# A nanobody against a Bacteroidales DUF3791 protein

The surface this nanobody covers is mostly helical, a patch of aliphatic and aromatic side chains with charged residues around it. It belongs to a DUF3791 domain-containing protein from Bacteroidales, and the sequence used may be just one domain. All structures and effects on binding here are computational predictions, not measurements.

Target sequence: MNEQIDIPAELYEDEVVCFFADRYHTSTENVVRCFLVQDGICPEQENEPITFRLEDNEMEIMRGLIYGSHS

Starting nanobody: QVQLVESGGGLVQAEGSLRLSCLVSGDTSNVFFSGWYRQAPGKQREFVARILLGTDIKYADSVRGRFTISKDNSKKTLYLQMGSLQPEDTAVYYCRLVNGRNYWGQGTQVTVSS

Here is the predicted structure of the unmutated complex.
């Protein structure tokens, strides 16, 4: 069951995530969703297609933002 | 491993000035983002200022014109010059650095009295 991945609310206003949203002309919500799809956590939904791809270095940055806060 | 140590906080009167410093130690290669955030009591941490890709500077609207972010690469230090301080600027100020990993300092308290 995919109720919604529990992402900290402050991430959606994070300045690095906002920068990626600007770069790809999209929302921070879509940047996070793109990350989750590319990282294999969530399947891409047919009614919510992903229209851009994060590069490998951007994926590493996103992993640090989402997972590295526990370290 | 990167470590960030903030300093320069303290108690200051309204309309006063402070300069915060963030000393960066450890592996500083490939820094993508460096910046300042703050957290007032009972509020979420909020963005203050940042430098992206070494040269792209942005400020929160609430501090634009009063605060200046800068860096000194030879001293591995990020600065926040704060002027025209008001009581609503009272907060713990945090340094942030991203180089493929996300790092935060421990914070330095700034208290602005009226």
């Amino acid at each position: 069951m995919n109720e919604q991945i529990d992402i900290p609310a402050e991430l959606y206003e994070d300045e690095v995530v906002c920068f990626f949203a600007d770069r790809y002309h999209t929302s921070t919500e879509n940047v996070v969703r793109c990350f989750l799809v590319q990282d294999g956590i969530c399947p891409e939904q047919e009614n919510e297609p992903i229209t851009f791809r994060l590069e490998d270095n951007e994926m590493e940055i996103m992993r640090g933002l989402i997972y590295g806060s526990h370290s | 491993q990167v470590q960030l140590v903030e300093s320069g906080g303290g108690l200051v009167q309204a309309e006063g000035s402070l300069r915060l410093s963030c000393l960066v130690s450890g592996d500083t290669s490939n820094v993508f983002f460096s910046g300042w955030y703050r957290q007032a009591p009972g509020k979420q941490r909020e963005f203050v200022a940042r430098i992206l890709l070494g040269t792209d500077i942005k400020y929160a609207d609430s501090v634009r014109g009063r605060f200046t972010i800068s860096k000194d690469n030879s001293k591995k230090t990020l600065y926040l010059q704060m002027g025209s301080l008001q009581p609503e600027d009272t907060a713990v100020y945090y340094c942030r650095l991203v180089n493929g990993r996300n790092y935060w300092g421990q914070g330095t308290q700034v208290t602005v009295s009226s």

Numbering runs sequentially along each chain and follows no antibody scheme. The target's patch takes in E15, V16, F19, F20 and R23 from one helical stretch, E60, I61, G64 and L65 from another, and D14 from a loop. Each candidate adds one mutation to the parent, the best design so far. Mutated positions always belong to the binder.

## CDR1 and CDR2

The first candidate carries F33N in CDR1. The starting design cannot be placed reliably on the target, so F33 has no known partners. Predicted binding is essentially unchanged, and the parent stays. The N33 candidate is just as uncertainly placed, so the comparison says little about this position.

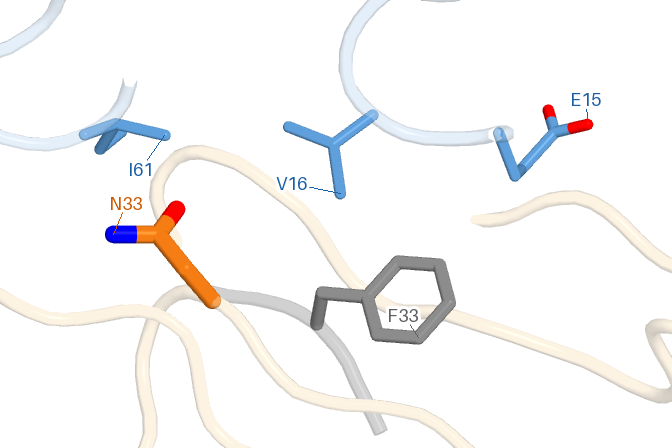
F33N near target E15, V16 and I61, with the old side chain in gray, the new one in orange and target residues in blue. Only one of the repeated predictions is pictured each time, with dashes for its possible hydrogen bonds; some don't hold up in repeat predictions, and the text doesn't count them.

L53E puts an acid in CDR2, replacing a leucine whose contacts are likewise unknown. It is predicted to improve binding and becomes the parent. The nanobody now takes a defined position, with E53 lying against target F19 and forming a salt bridge with R23. That charge pair, which leucine cannot make, probably helps anchor it.

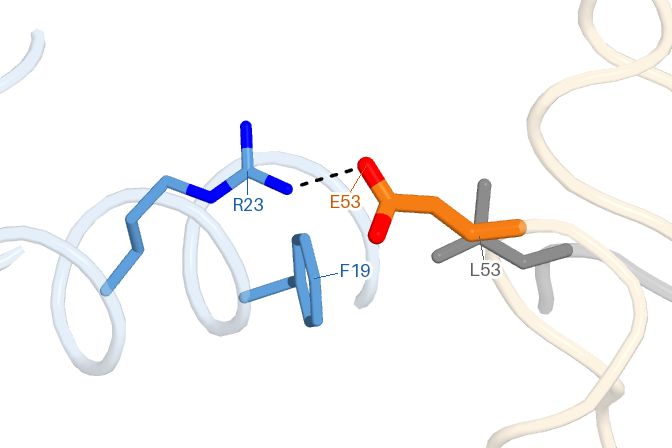
L53E with target F19 and R23.

In this parent, F33 rests on target E15 and V16, and F33M exchanges its ring for a flexible, nonpolar chain. The calculation finds little difference, and F33 is kept. M33 touches V16 but not E15, and binder V98 loses its contact with target I61. Covering V16 may be the more important part of this position's job.

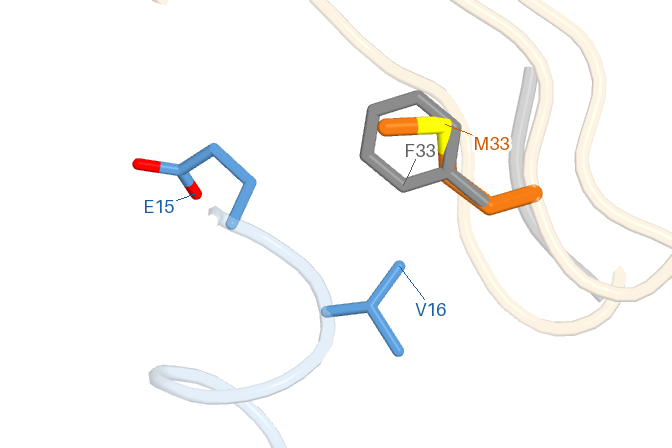
F33M with target E15 and V16.

F33R brings a positive charge to the same spot over E15 and V16. This candidate is far inferior by the score and is dropped. It no longer docks reliably. Although arginine could in principle pair with E15, burying a charge against V16 is likely too costly.

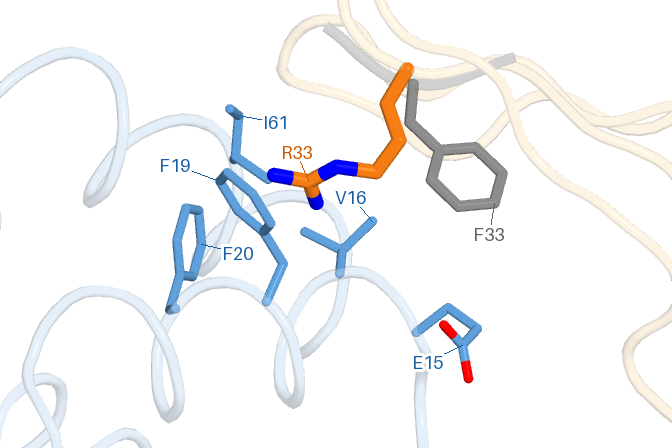
F33R overlaid on the parent's pose, with target E15, V16, F19, F20 and I61.

## CDR3 and position 33

R101G removes a CDR3 side chain that has no consistent partner on the target. The calculation favors it, and it joins E53 in the parent. G101 has no consistent partner either, so contacts do not explain the gain. Shedding a bulky positive group may help the loop indirectly.

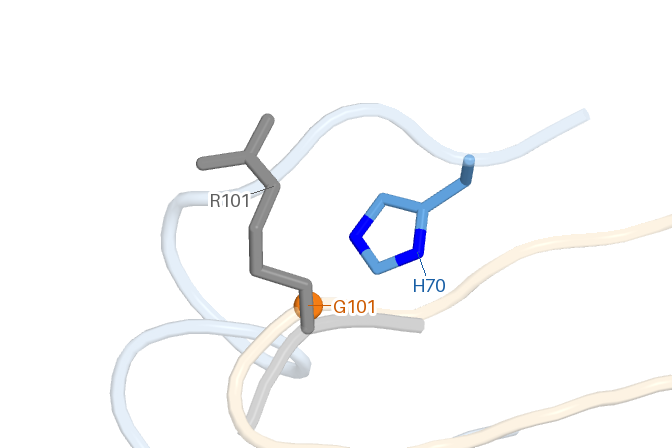
R101G with target H70.

F33M is now tried on this parent, where F33 still lies on E15 and V16. Predicted binding holds about level, and the parent stands. M33 again touches only V16, while binder Y103 picks up target H70. Methionine thus looks like a workable substitute in both backgrounds.

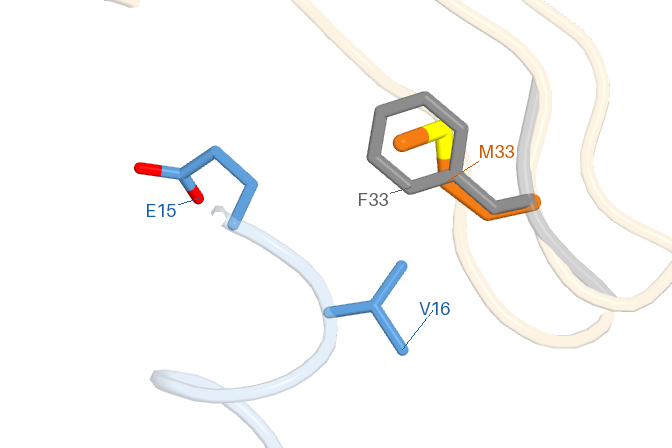
F33M with target E15 and V16.

F33Y adds a hydroxyl to the ring that covers E15 and V16. The candidate is predicted to bind worse and is set aside. Y33 keeps both partners, and target H70 gains a backbone-to-backbone hydrogen bond with binder N102 and a contact with Y103. These contacts do not account for the loss, but taken with F33R, it suggests that polar groups fit poorly here.

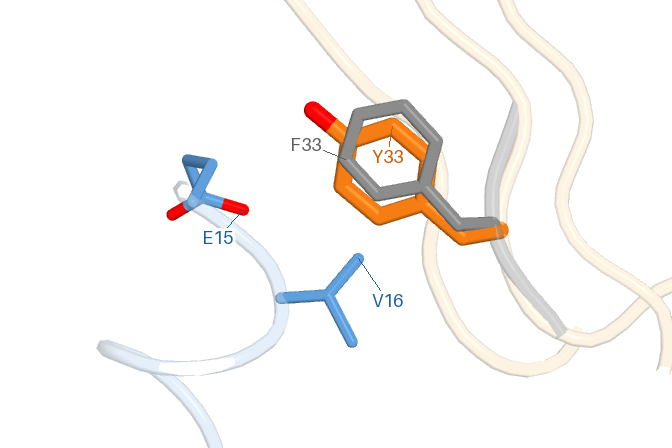
F33Y with target E15 and V16.

R96F places an aromatic ring in CDR3 where arginine forms a salt bridge with target D14. It is strongly disfavored by the calculation, so R96 remains. The model can no longer settle on a placement for the nanobody. Phenylalanine cannot pair with aspartate, which suggests that the lost bridge is another anchor.

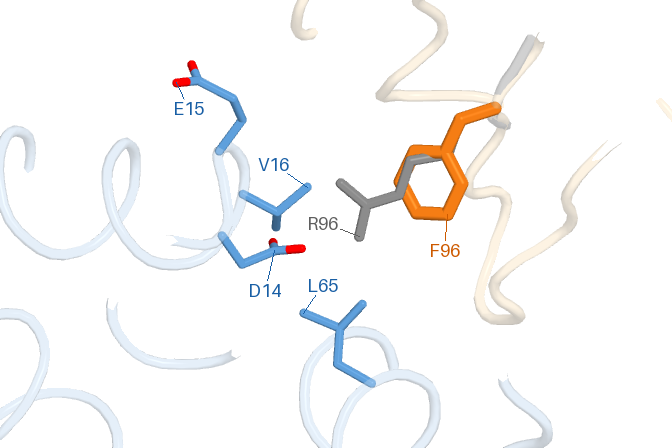
R96F overlaid on the parent's pose, with target D14, E15, V16 and L65.

## Around the nonpolar patch

L52I shifts the branch point of a CDR2 side chain that sits against target F19. The candidate is superior by the score and becomes the parent, carrying E53 and G101 with it. I52 meets the same F19, so no new partner explains the result. Branching closer to the backbone may give a snugger fit or a steadier loop.

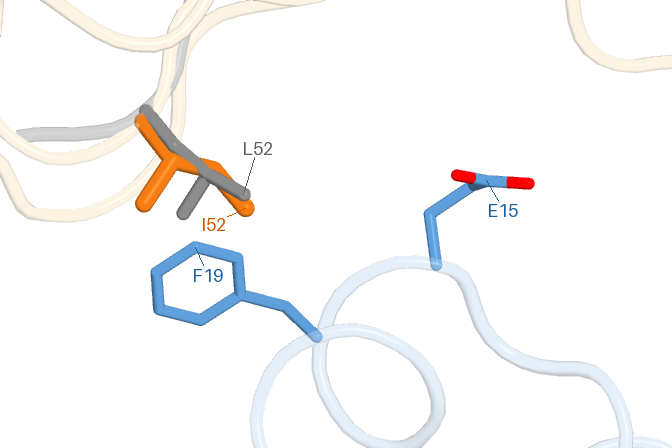
L52I with target E15 and F19.

Y103H puts a smaller ring at a CDR3 position with no lasting hold on the target. The calculation is indifferent, and tyrosine is retained. H103 finds no regular partner either, as expected of a position outside the main interface.

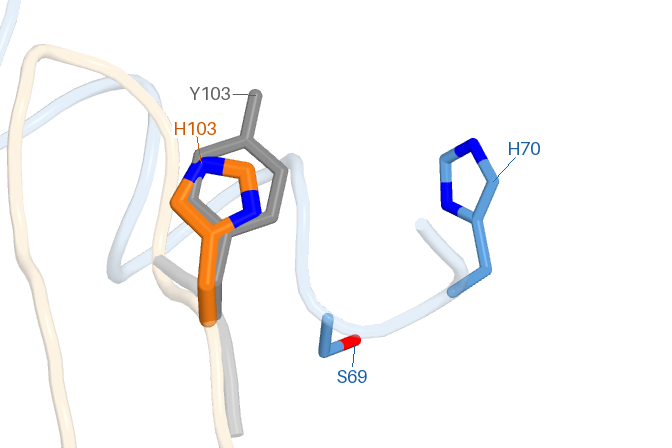
Y103H with target S69 and H70.

V98 in CDR3 leans on target I61, and V98T swaps one of its methyl groups for a hydroxyl. This is predicted to impair binding and is not kept. T98 only grazes V16 and I61. Because the two side chains have nearly the same shape, the likely problem is polarity against a greasy surface.

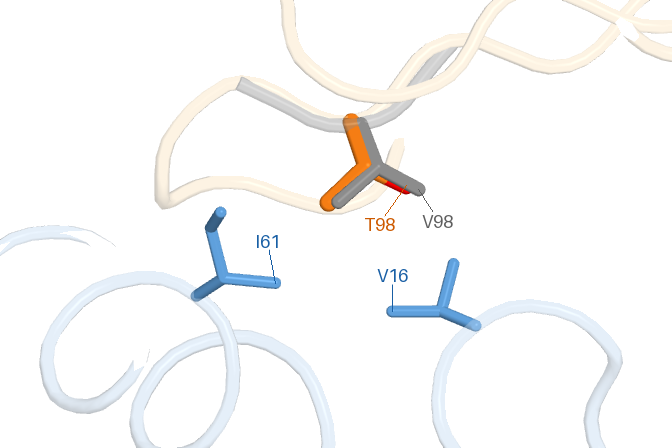
V98T with target V16 and I61.

F32L shortens a CDR1 side chain that spans target V16, F19, F20 and I61. The calculation disfavors it, leaving the parent as it is. L32 retains F20 and I61 but gives up V16 and F19, while binder V98 gains a contact with V16. Leucine is suitably nonpolar but seems too small to cover what the ring does.

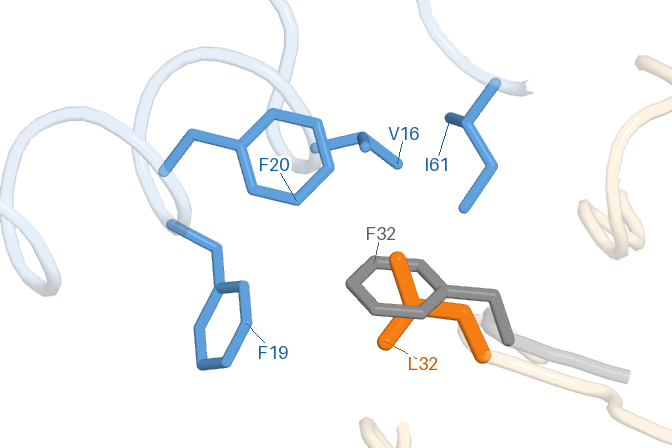
F32L with target V16, F19, F20 and I61.

I52F enlarges the side chain resting on target F19. The candidate is predicted to bind far worse, and I52 stays. F52 reaches E15 and V16 as well as F19, so touching more of the target is no guarantee of a better design. The ring may crowd binder F33, which already occupies that surface.

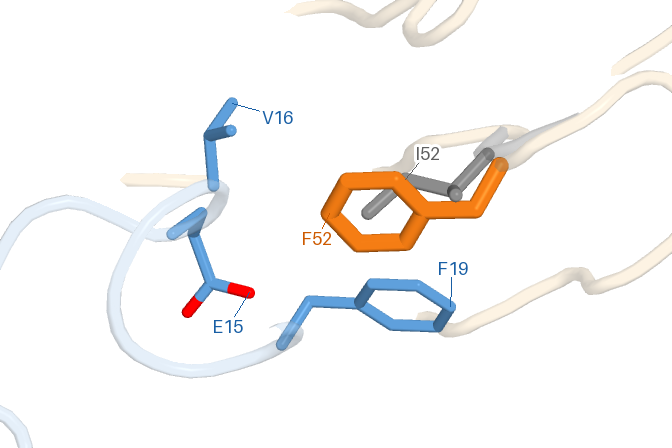
I52F with target E15, V16 and F19.

## Rim and center of the interface

G101D introduces an acid where glycine makes no sustained target contact. The prediction hardly moves, and G101 is retained. D101 also stays unengaged. Since aspartate serves about as well, the earlier gain probably comes from losing arginine and not from glycine's special flexibility.

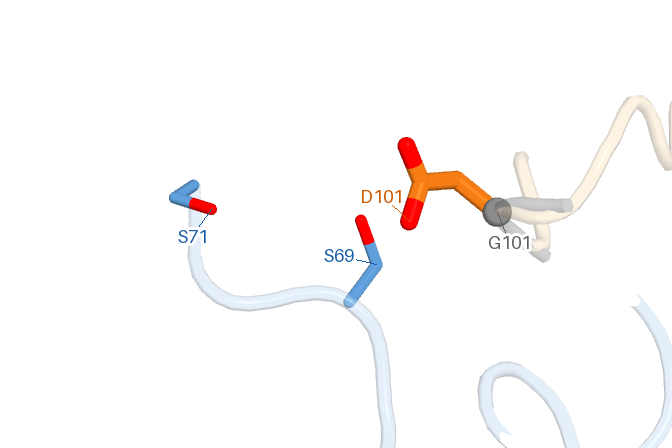
G101D with target S69 and S71.

R96K keeps a positive charge at the position that pairs with target D14. By the score it is inferior, and the parent is unchanged. K96 still forms the salt bridge, and binder N102 gains a hydrogen bond to the backbone of target G64. Charge appears to preserve the docking that phenylalanine loses, but arginine's longer reach and flat guanidinium group may suit D14 better.

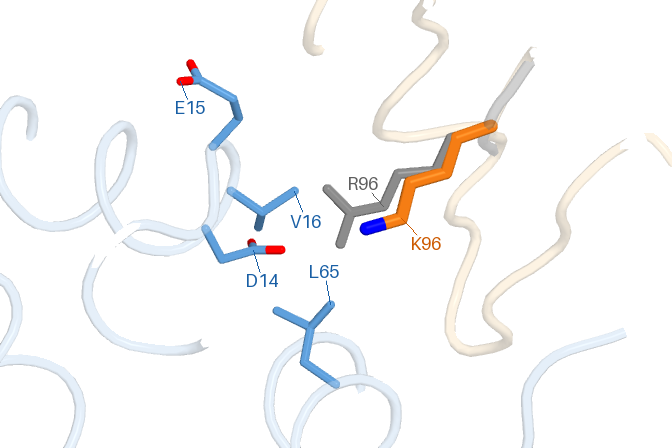
R96K with target D14, E15, V16 and L65.

F32T puts a small polar residue in place of the ring lying across V16, F19, F20 and I61. A large loss of binding is predicted, and F32 is kept. T32 touches only I61, and a contact regained between binder E53 and target F19 does not compensate. The order of phenylalanine, leucine and threonine suggests that this position depends on how much nonpolar surface it covers.

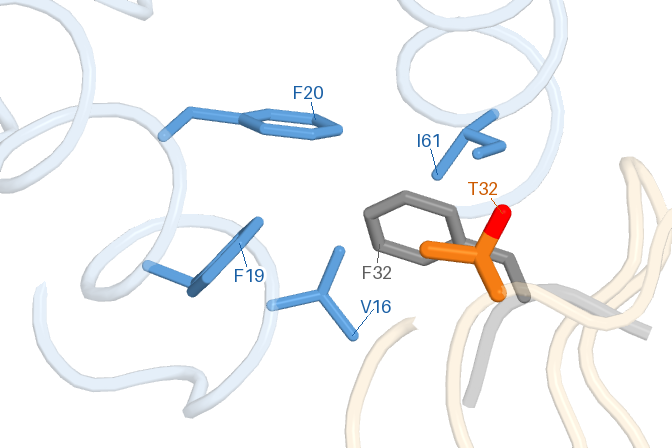
F32T with target V16, F19, F20 and I61.

Y103F removes the hydroxyl from a tyrosine with no persistent target contact. It is neither favored nor disfavored, so Y103 stays. F103 merely brushes target S69 and S71, again suggesting that little rests on this ring.

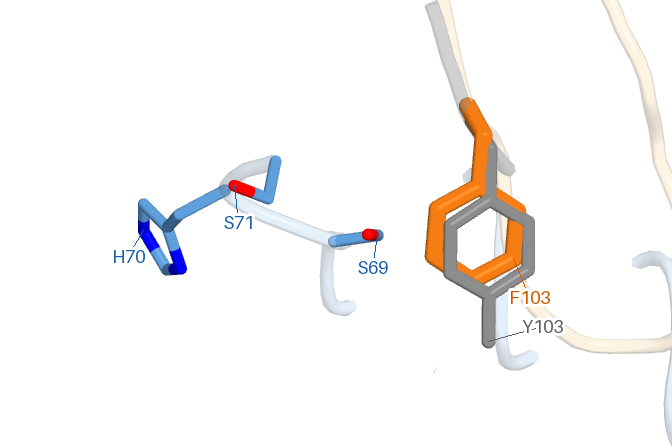
Y103F with target S69, H70 and S71.

## The assembled interface

The best design combines L52I, L53E and R101G. It is predicted to bind far better than the start, although its modelled interface is only moderately confident.

Final nanobody: QVQLVESGGGLVQAEGSLRLSCLVSGDTSNVFFSGWYRQAPGKQREFVARIIEGTDIKYADSVRGRFTISKDNSKKTLYLQMGSLQPEDTAVYYCRLVNGGNYWGQGTQVTVSS

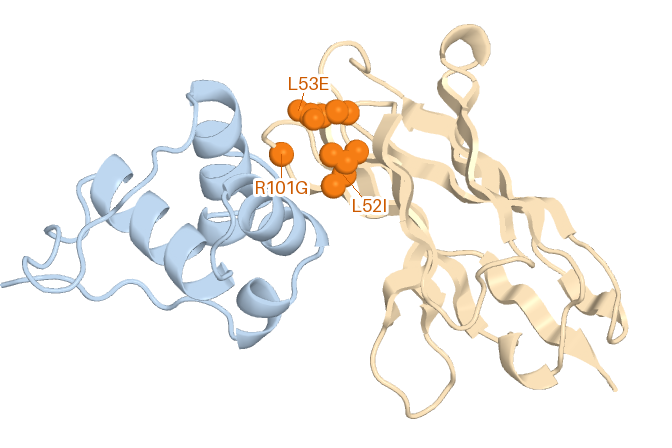
The whole final complex, with the target in pale blue, the binder in pale orange and the side chains that differ from the start as orange spheres.

The predictions favor a nonpolar center held by salt bridges at its edges. Binder position 32 does best with phenylalanine across target V16, F19, F20 and I61. Position 33 takes phenylalanine or methionine over V16, position 52 prefers isoleucine against F19, and position 98 prefers valine against I61.

At the edges, the calculation favors glutamate at binder position 53 for target R23 and arginine at 96 for D14. Binder K58 pairs with target E15, F47 rests on E15 and N102 lies against L65, though no mutation tests these. Position 103 accepts each ring tried, and 101 accepts glycine or aspartate.

The predictions argue against smaller side chains at 32, tyrosine or arginine at 33, a bulky ring at 52, a hydroxyl at 98 and arginine at 101. They also argue against replacing R96, even with another positive charge.